# Reading an antibody interface on an Ehrlichia MTTase domain

The surface covered by this antibody combined an exposed strand edge, neighboring loops and the flanks of helices, with hydrophobic side chains set among charged ones. It belonged to the MTTase N-terminal domain of tRNA-2-methylthio-N(6)-dimethylallyladenosine synthase from Ehrlichia chaffeensis. All structures and binding effects described here were computed, and none were measured.

Target sequence: QGLYIKSYGCQMNVYDSLIMENIIKPLGFTVVNEPSEANIVILNTCHIREKASEKLYSELGKMRKIQETKDLTIVVAGCVAQAEGEQIFARAPFVDIVVGPQSIHTLPELIIKARR

Starting antibody Fv: VH: QVQLVQSGAEVKKPGASVKVSCKASGYTFTLSNIHWVRQAPGQGLEWMGTIWVYSGETNYAQKFQGRVSMTRDTSTSTVYMELSSLRYEDTAVYYCARYGSNGDYFLRAALLPNLLYWGQGTLVTVSS VL: QSVLTQPASVSGSPGQSITISCTGTSSDVGYFDYVSWYQQHPGKAPKLMIYEDSKRSSGVSSRFSGSKSGNTASLTISGLQAEDEADYYCFSPLNRNTFVFGGGTKLTVL

Co-folded model of the target and the binder:
Amino acid sequence: QGLYIKSYGCQMNVYDSLIMENIIKPLGFTVVNEPSEANIVILNTCHIREKASEKLYSELGKMRKIQETKDLTIVVAGCVAQAEGEQIFARAPFVDIVVGPQSIHTLPELIIKARR
Amino acid sequence: QVQLVQSGAEVKKPGASVKVSCKASGYTFTLSNIHWVRQAPGQGLEWMGTIWVYSGETNYAQKFQGRVSMTRDTSTSTVYMELSSLRYEDTAVYYCARYGSNGDYFLRAALLPNLLYWGQGTLVTVSS
Amino acid sequence: QSVLTQPASVSGSPGQSITISCTGTSSDVGYFDYVSWYQQHPGKAPKLMIYEDSKRSSGVSSRFSGSKSGNTASLTISGLQAEDEADYYCFSPLNRNTFVFGGGTKLTVL
């Protein structure tokens, strides 16, 4: 089962991505380099208000197309998730999980719940 | 204070269409997914479909595919449900409902079925 | 396609406990997650009582509890009172984007 993480923006996102890898791998996932090979995609964003937000939604559109043809859980993480969580669900209703930086450690539980 | 206020009762003939409105207040309208649920006299609740207000995307119960259309008008904070080719068995009270957000929900699957807010219902009677 | 099966009616005396079941088939509903329960008095809109299988909605009495085991969800009402007399519905996702109600249970308090 594949895990794909793409980080945007700031240096703090590299640290958070490593944390997310380490806490998700024990669930039986391995990191892959392409979202088409993944069963979990995490788009990890730092607090950038304008161009990073539009890039996020562009990338979510690509993930939606993959989700239409395979089992794919879509996660949005990071500062944008904290600031705009409800708006993300409203604009991209196919997203399964939104998690802010202070809740990253809950991801294994949320992934289990989203995947049953 | 979230409120959903629906349009008044309607009487329609078989073969006609009906369009029920649901006006929302007390929250940011575009941040919602609205469910439509009906209940025939003496019968149970029947889920009809949803609309995501921001995008206009809809999901319908298979039973209503081809007959139901859900739309919204952001300028009036109103969602609409239109049912066409009406039959006698479409006589029912039609409800709109919205999920409740209780703070720290991070999971789509847990959020959507929590129908905390309901409109008052709209009786649609189909008779000759 | 899928049907959530509830008993048509249940009854109990004041002070008793009763349980209302909601059962789906594994082939039609898959696995019950995020089951919610609604109370409906005559002429009124449904009221959310339980969400996420077992969580009480704000302001709902602790006499109401929800549980789920396998393909069966249960609503338990302890210390029955006259105002508990109503119709009760379970509600479950059918898939990621669609949902289904159970057929409903009329609770009579004798």
């Amino acid at each position: 089962q594949g895990l794909y993480i793409k980080s945007y923006g700031c240096q703090m996102n590299v640290y958070d991505s490593l944390i997310m890898e380490n806490i998700i791998k024990p669930l039986g996932f391995t990191v892959v380099n392409e979202p088409s090979e993944a069963n979990i995609v995490i788009l990890n964003t730092c607090h950038i208000r304008e161009k990073a937000s539009e890039k996020l939604y562009s990338e979510l559109g690509k993930m939606r197309k993959i989700q239409e043809t395979k089992d794919l859980t879509i996660v949005v993480a990071g500062c944008v998730a904290q600031a705009e969580g409800e708006q993300i669900f409203a604009r991209a209703p196919f997203v399964d999980i939104v998690v802010g930086p202070q809740s990253i450690h809950t991801l294994p539980e949320l992934i289990i719940k989203a995947r049953r | 204070q979230v409120q959903l206020v629906q349009s008044g009762a309607e009487v329609k003939k078989p073969g006609a269409s009906v369009k029920v409105s649901c006006k929302a207040s007390g929250y940011t309208f575009t941040l919602s997914n609205i469910h439509w649920v009906r209940q025939a006299p003496g019968q149970g609740l029947e889920w009809m479909g949803t609309i995501w207000v921001y995008s206009g995307e809809t999901n319908y119960a298979q039973k209503f595919q081809g007959r139901v259309s859900m739309t919204r008008d952001t300028s009036t904070s109103t969602v609409y449900m239109e049912l066409s080719s009406l039959r006698y068995e479409d006589t029912a009270v039609y409800y709109c409902a919205r999920y409740g957000s209780n703070g720290d929900y991070f999971l789509r699957a847990a959020l959507l079925p929590n129908l905390l807010y309901w409109g008052q219902g709209t009786l649609v009677t189909v008779s000759s | 396609q899928s049907v959530l099966t509830q008993p048509a009616s249940v009854s109990g005396s004041p002070g008793q406990s009763i349980t209302i079941s909601c059962t789906g088939t594994s082939s039609d509903v898959g696995y019950f997650d995020y089951v919610s329960w609604y109370q409906q008095h005559p002429g009124k809109a449904p009221k959310l009582m339980i969400y996420e299988d077992s969580k009480r909605s704000s302001g709902v009495s602790s006499r109401f509890s929800g549980s789920k085991s396998g393909n069966t969800a249960s609503l338990t009402i302890s210390g029955l009172q006259a105002e508990d007399e109503a119709d009760y519905y379970c509600f479950s996702p059918l898939n990621r984007n669609t949902f289904v109600f159970g057929g409903g249970t009329k609770l009579t308090v004798l």

Numbering ran sequentially along each chain rather than following an antibody scheme. Each candidate was made from, and compared with, the best design so far, called the baseline.

## Heavy-chain R108K and light-chain Y34F

When heavy-chain R108K and light-chain Y34F were introduced into the starting design, predicted binding improved. In CDR-H3, lysine kept arginine's hydrogen bonds to the backbone of target P93 and D96 and its packing on F89, while giving up packing on V95 and D96. In CDR-L1, losing the hydroxyl traded a hydrogen bond to the backbone of target K113 for packing against that residue.

Nearby, heavy-chain S101 gained a hydrogen bond to target E86 as heavy-chain R98 lost its salt bridge there. Neither change could be credited alone, and both entered the baseline.

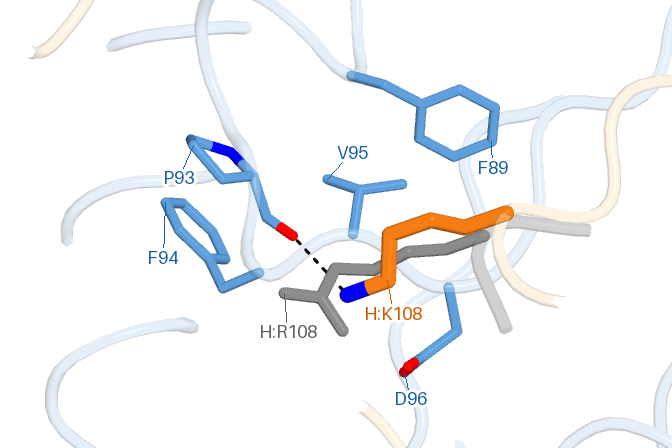
Heavy-chain R108K near target F89, P93 and D96, with the old side chain gray, the new one orange and target residues blue. Throughout, dashed lines are the polar contacts of just the one model drawn; some don't hold up in repeat predictions, and the text doesn't count them.

## Heavy-chain L107F and light-chain F34I

The next changes were heavy-chain L107F and light-chain F34I, and the predicted outcome was a steep decline. Phenylalanine in CDR-H3 touched the same target residues as leucine had: I97, L110, K113 and A114. The light-chain isoleucine, however, lost the packing on target K113, and light-chain Y31 lost contact with target R116. A loosened CDR-L1 or an awkward fit for the new ring could have been responsible. The baseline stood.

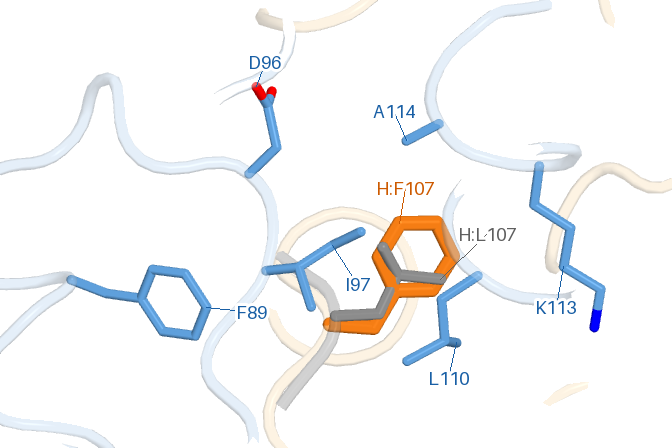
Heavy-chain L107F beside target I97, L110, K113 and A114.

## Heavy-chain S55D and L107Y

Heavy-chain S55D with L107Y read as a probable large loss in predicted affinity. Tyrosine kept leucine's partners and added hydrogen bonds to the backbone of target K113 and A114. In CDR-H2, aspartate only grazed target P93, and heavy-chain E57 stopped packing there. The cost of shedding water from a carboxylate, or of accommodating a larger ring, may have outweighed the new bonds. Both changes were dropped.

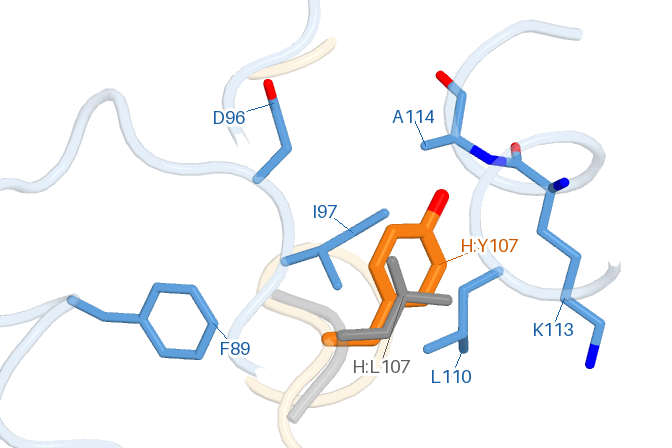
Heavy-chain L107Y beside target I97, L110, K113 and A114.

## Heavy-chain R98Y and F106L, light-chain F34H and R96H

Heavy-chain R98Y and F106L with light-chain F34H and R96H were predicted to reduce affinity sharply. No reliable binding arrangement emerged, so only the old contacts could be read. Light-chain R96 in CDR-L3 had formed a salt bridge with target D96 and a hydrogen bond to the backbone of L72. Histidine, shorter and usually neutral, would be a poor substitute, though any of these changes could have contributed. None was kept.

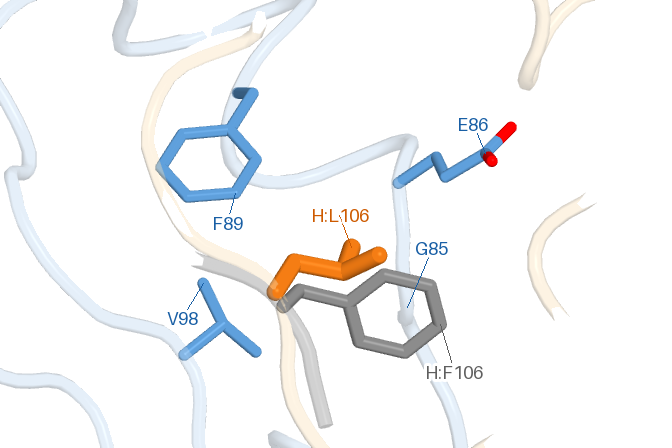
Heavy-chain F106L with target G85, E86, F89 and V98.

## Heavy-chain S55K and Y99S

When heavy-chain S55K and Y99S were introduced, predicted binding fell heavily. The complex again could not be placed with confidence. Serine removed a CDR-H3 ring that had packed on target E86, while lysine brought positive charge to a position facing the target's R91 region. Either was a plausible cost, and the baseline stayed.

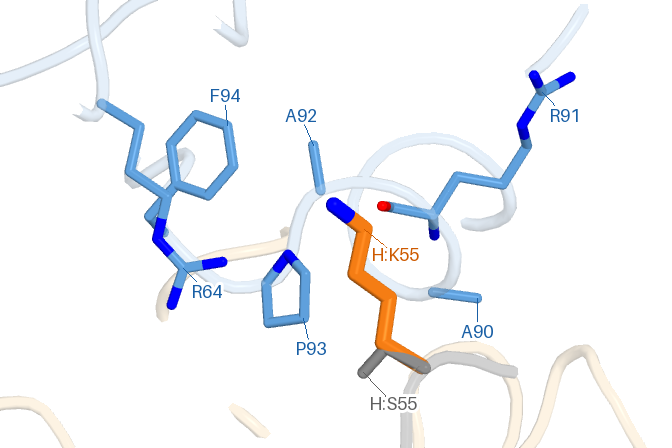
Heavy-chain S55K laid onto the earlier design's pose, near target R64, A90, R91 and P93.

## Light-chain Y31I and F32D

CDR-L1 received light-chain Y31I and F32D, and the computed outcome was a large decline. Isoleucine lost tyrosine's packing on target R116, and light-chain R96 lost its hydrogen bond to target L72. Position 32 had no stable target contact before or after, so any harm from aspartate was probably indirect, perhaps through loop shape. The pair was discarded.

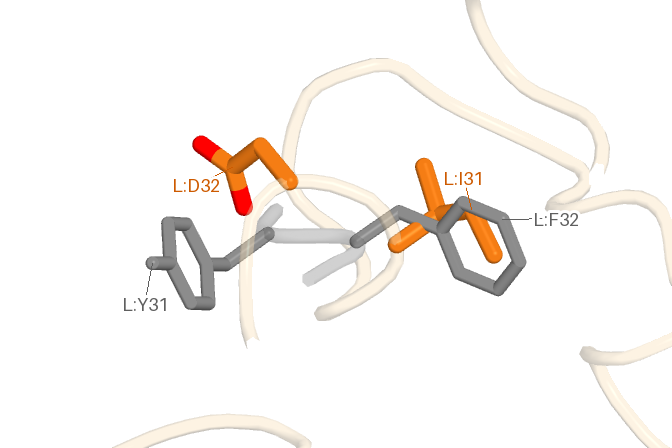
Light-chain Y31I and F32D, with the old binder laid onto the new pose and no target residue close enough to draw.

## Heavy-chain Y54F, S101G and Y105F, light-chain F34M

Heavy-chain Y54F, S101G and Y105F with light-chain F34M looked, by prediction, like a major loss in affinity. Heavy-chain F54 still packed on target A90 and R91, and light-chain M34 on target K113. Heavy-chain F105 even gained packing on target V99, S103 and L110. Glycine, however, removed the hydrogen bond to target E86 and may have made CDR-H3 more flexible. That made S101G a suspect, although it was not isolated. The baseline was retained.

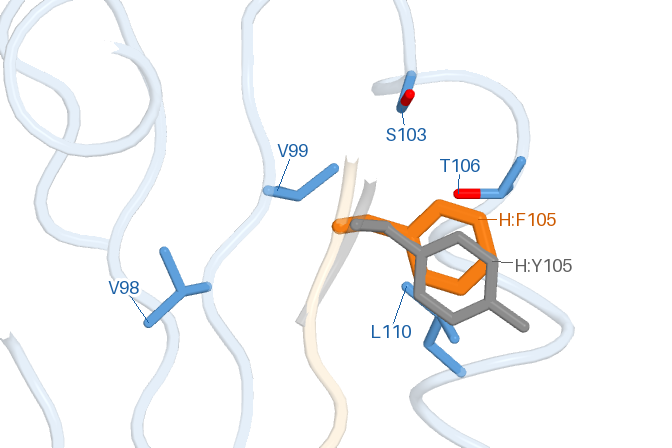
Heavy-chain Y105F beside target V99, S103 and L110.

## Heavy-chain D104S and F106Y

Heavy-chain D104S and F106Y, compared with the baseline, were predicted to preserve affinity. Neither residue at position 104 held a lasting contact. Tyrosine kept the backbone-to-backbone hydrogen bond with target V98 and added packing on G85, E86, F89 and V98, while heavy-chain E57 lost packing on target P93. The added contacts brought no net benefit, and the changes were not adopted.

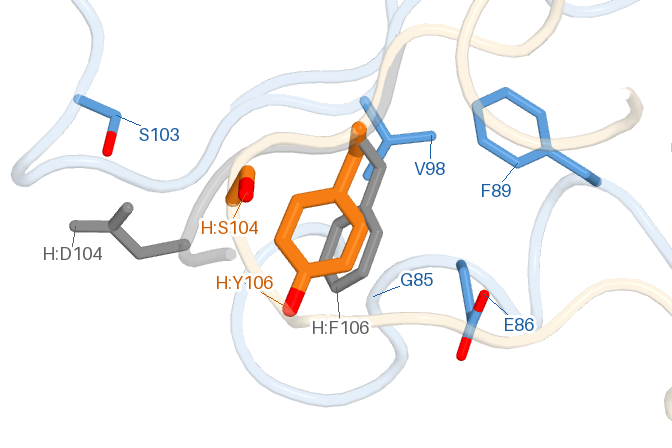
Heavy-chain F106Y and D104S with target G85, E86, F89, V98 and S103.

## Heavy-chain W52M

When heavy-chain W52M was introduced, modelled binding weakened greatly. The CDR-H2 tryptophan had lain against target F89, A90 and P93, whereas methionine made no persistent contact. Contacts in CDR-H3 rearranged, including a restored salt bridge from heavy-chain R98 to target E86, without compensating. This single change suggested that the patch needed a broad, rigid face that a flexible side chain could not supply. Tryptophan stayed.

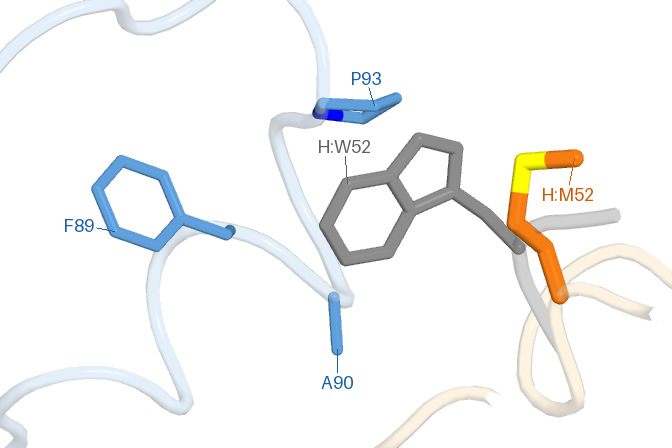
Heavy-chain W52M facing target F89, A90 and P93.

## Heavy-chain S55V

The change heavy-chain S55V was made, and the predicted outcome was an improvement. Serine had only brushed target A90 and P93, but valine packed on R91 and P93. Its compact nonpolar branches probably suited the proline ring and the hydrocarbon stem of arginine. This also fitted the poor showing of candidates with either charge here, although those carried other changes. S55V joined the baseline.

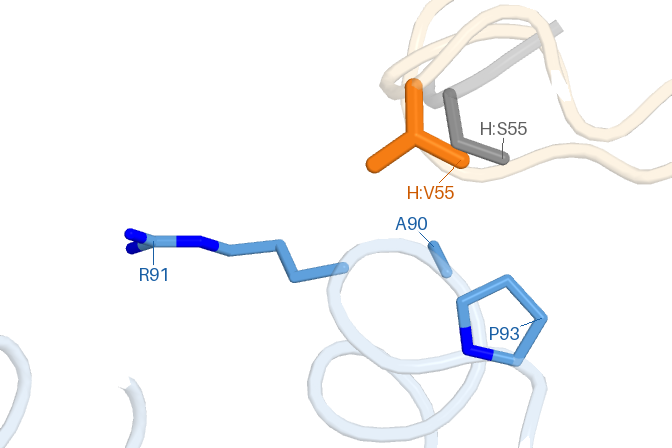
Heavy-chain S55V beside target A90, R91 and P93.

## Heavy-chain F106W and light-chain F32L

Heavy-chain F106W with light-chain F32L probably made no real difference to predicted affinity. Tryptophan kept the backbone bond to target V98 and packed on that residue instead of V99, S103 and L110. Light-chain position 32 remained without a steady partner. One packing arrangement seemed as good as the other, and the baseline stood.

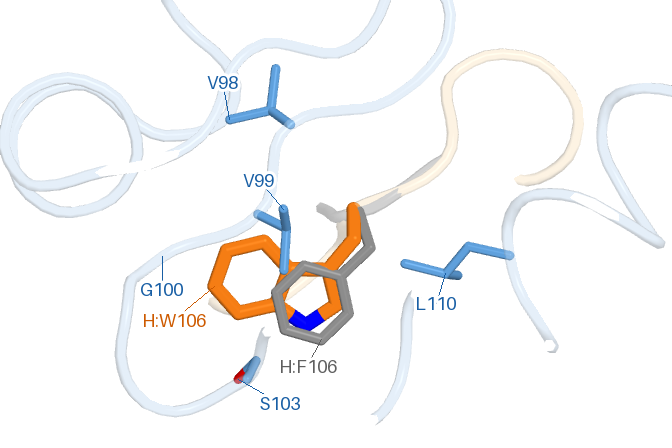
Heavy-chain F106W with target V98, V99, S103 and L110.

## Heavy-chain Y105I

Heavy-chain Y105I was expected to leave affinity about level. Tyrosine had packed on target E86, whereas isoleucine settled on S103 and L110. Neighboring heavy-chain F106 moved the opposite way, from target V99, S103 and L110 to E86, F89 and V98. The two positions roughly exchanged surfaces, which may explain the even result. The change was not kept.

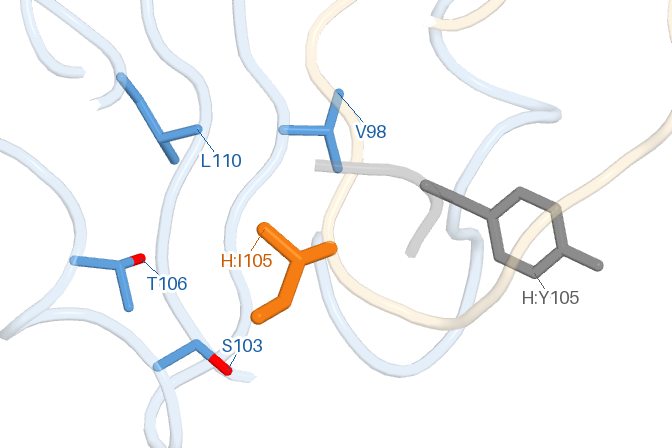
Heavy-chain Y105I near target S103 and L110, with the old binder laid onto the new pose.

## Heavy-chain T30G, Y99N and K108R, light-chain R96P

When heavy-chain T30G, Y99N and K108R and light-chain R96P were introduced, predicted binding dropped sharply. No dependable complex was obtained. The changes removed the tyrosine that hydrogen-bonded to target E86 and the arginine that paired with target D96, and glycine and proline could have reshaped their loops. Arginine at heavy-chain 108 had docked in the starting design, making it a less likely sole cause. All were dropped.

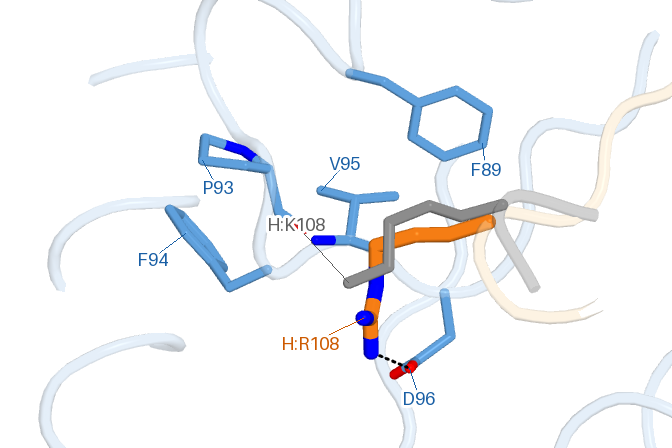
Heavy-chain K108R near target F89, P93 and D96.

## Light-chain D33K

CDR-L1 received light-chain D33K, and the computed outcome was essentially no change. The salt bridge with target R116 disappeared, but lysine packed on R116 and hydrogen-bonded to the backbone of K113 and A114. Carbonyls at a helix end are good partners for a positive group, which may have offset the charge reversal. Aspartate remained in the baseline.

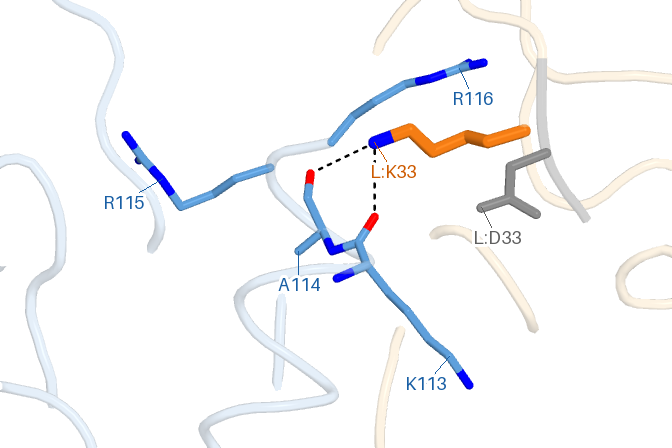
Light-chain D33K beside target K113, A114 and R116.

## Heavy-chain F106W

Heavy-chain F106W alone read as no real shift in predicted affinity. The backbone bond to target V98 persisted, as did packing on S103 and L110, while contact with V99 was lost. The larger ring appeared to be tolerated without adding anything, so phenylalanine stayed.

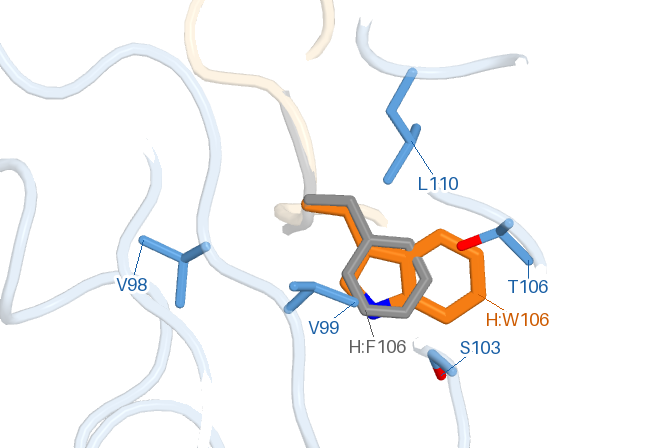
Heavy-chain F106W with target V98, V99, S103 and L110.

## Heavy-chain T30P, L31H, Y54W and Y105P

Heavy-chain T30P, L31H, Y54W and Y105P together were predicted to enhance affinity. In CDR-H1, proline only skimmed target A90, as threonine had, while histidine added a hydrogen bond to the existing packing on target Q87. Tryptophan covered target A90 as well as R91.

In CDR-H3, proline took over target V99, S103 and L110 from heavy-chain F106, and heavy-chain D104 gained hydrogen bonds to target S103 and the G100 backbone. Proline may have stiffened the loop in a useful shape, but the credit belonged to the group, which entered the baseline whole.

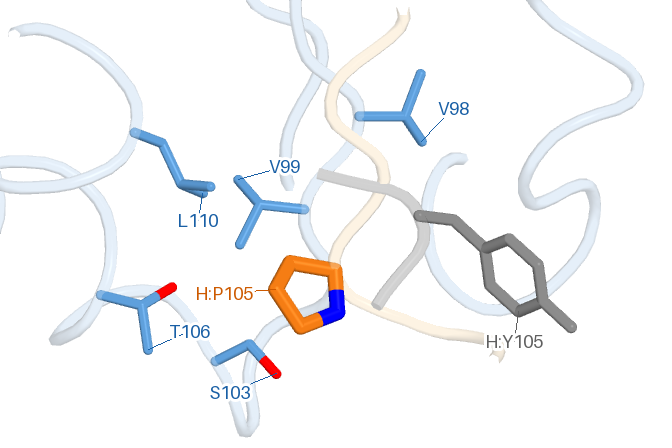
Heavy-chain Y105P near target V99, S103 and L110, with the old binder laid onto the new pose.

## Heavy-chain L107R

When heavy-chain L107R was introduced, predicted binding declined severely. Leucine had packed on target L110, K113 and A114, but arginine scarcely reached L110. The hydrogen bonds from heavy-chain H31 and D104 also vanished. A charged group probably suited this largely nonpolar site poorly, especially beside target K113. Leucine was retained.

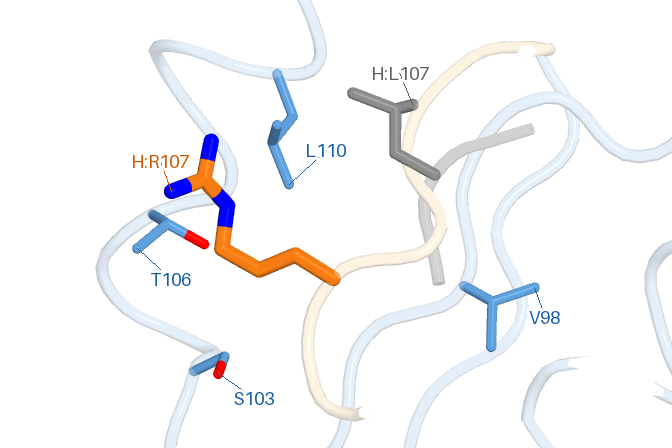
Heavy-chain L107R near target S103, T106 and L110, with the old binder laid onto the new pose.

## The resulting design

The best design carried heavy-chain T30P, L31H, Y54W, S55V, Y105P and R108K, plus light-chain Y34F. It was predicted to bind far better than the start, with a confidently modelled interface.

Final sequence: VH: QVQLVQSGAEVKKPGASVKVSCKASGYTFPHSNIHWVRQAPGQGLEWMGTIWVWVGETNYAQKFQGRVSMTRDTSTSTVYMELSSLRYEDTAVYYCARYGSNGDPFLKAALLPNLLYWGQGTLVTVSS VL: QSVLTQPASVSGSPGQSITISCTGTSSDVGYFDFVSWYQQHPGKAPKLMIYEDSKRSSGVSSRFSGSKSGNTASLTISGLQAEDEADYYCFSPLNRNTFVFGGGTKLTVL

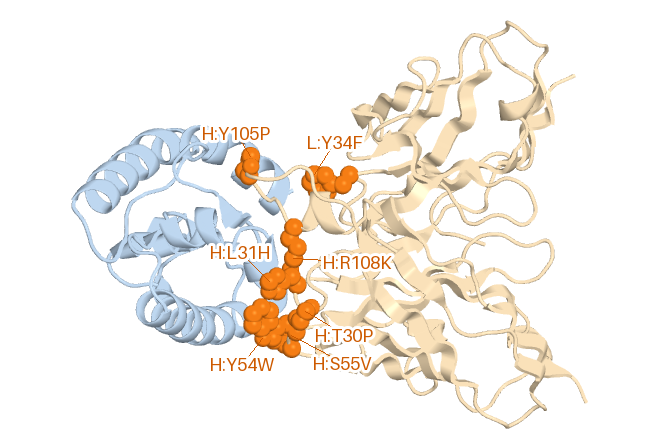
The whole final complex, with the target pale blue, the binder pale orange and side chains that differ from the start shown as orange spheres.

## What the predictions favored

The clearest preferences were for well-fitted nonpolar side chains: heavy-chain W52 over target F89, A90 and P93, heavy-chain V55 against target R91 and P93, and heavy-chain L107 against target L110, K113 and A114. CDR-H3 also bonded to the backbone of target V98 and D96 through heavy-chain 106, where several aromatics served, and 108, where lysine was retained.

With less certainty, the predictions favored keeping hydrogen-bond partners for target E86, Q87 and S103, light-chain R96 opposite target D96, and aromatics at light-chain 31 and 34. Light-chain 33 accepted either charge.

They argued most directly against methionine at heavy-chain 52 and arginine at heavy-chain 107. Aromatics at heavy-chain 107 and charges at heavy-chain 55 also warranted caution, although those appeared only alongside other changes.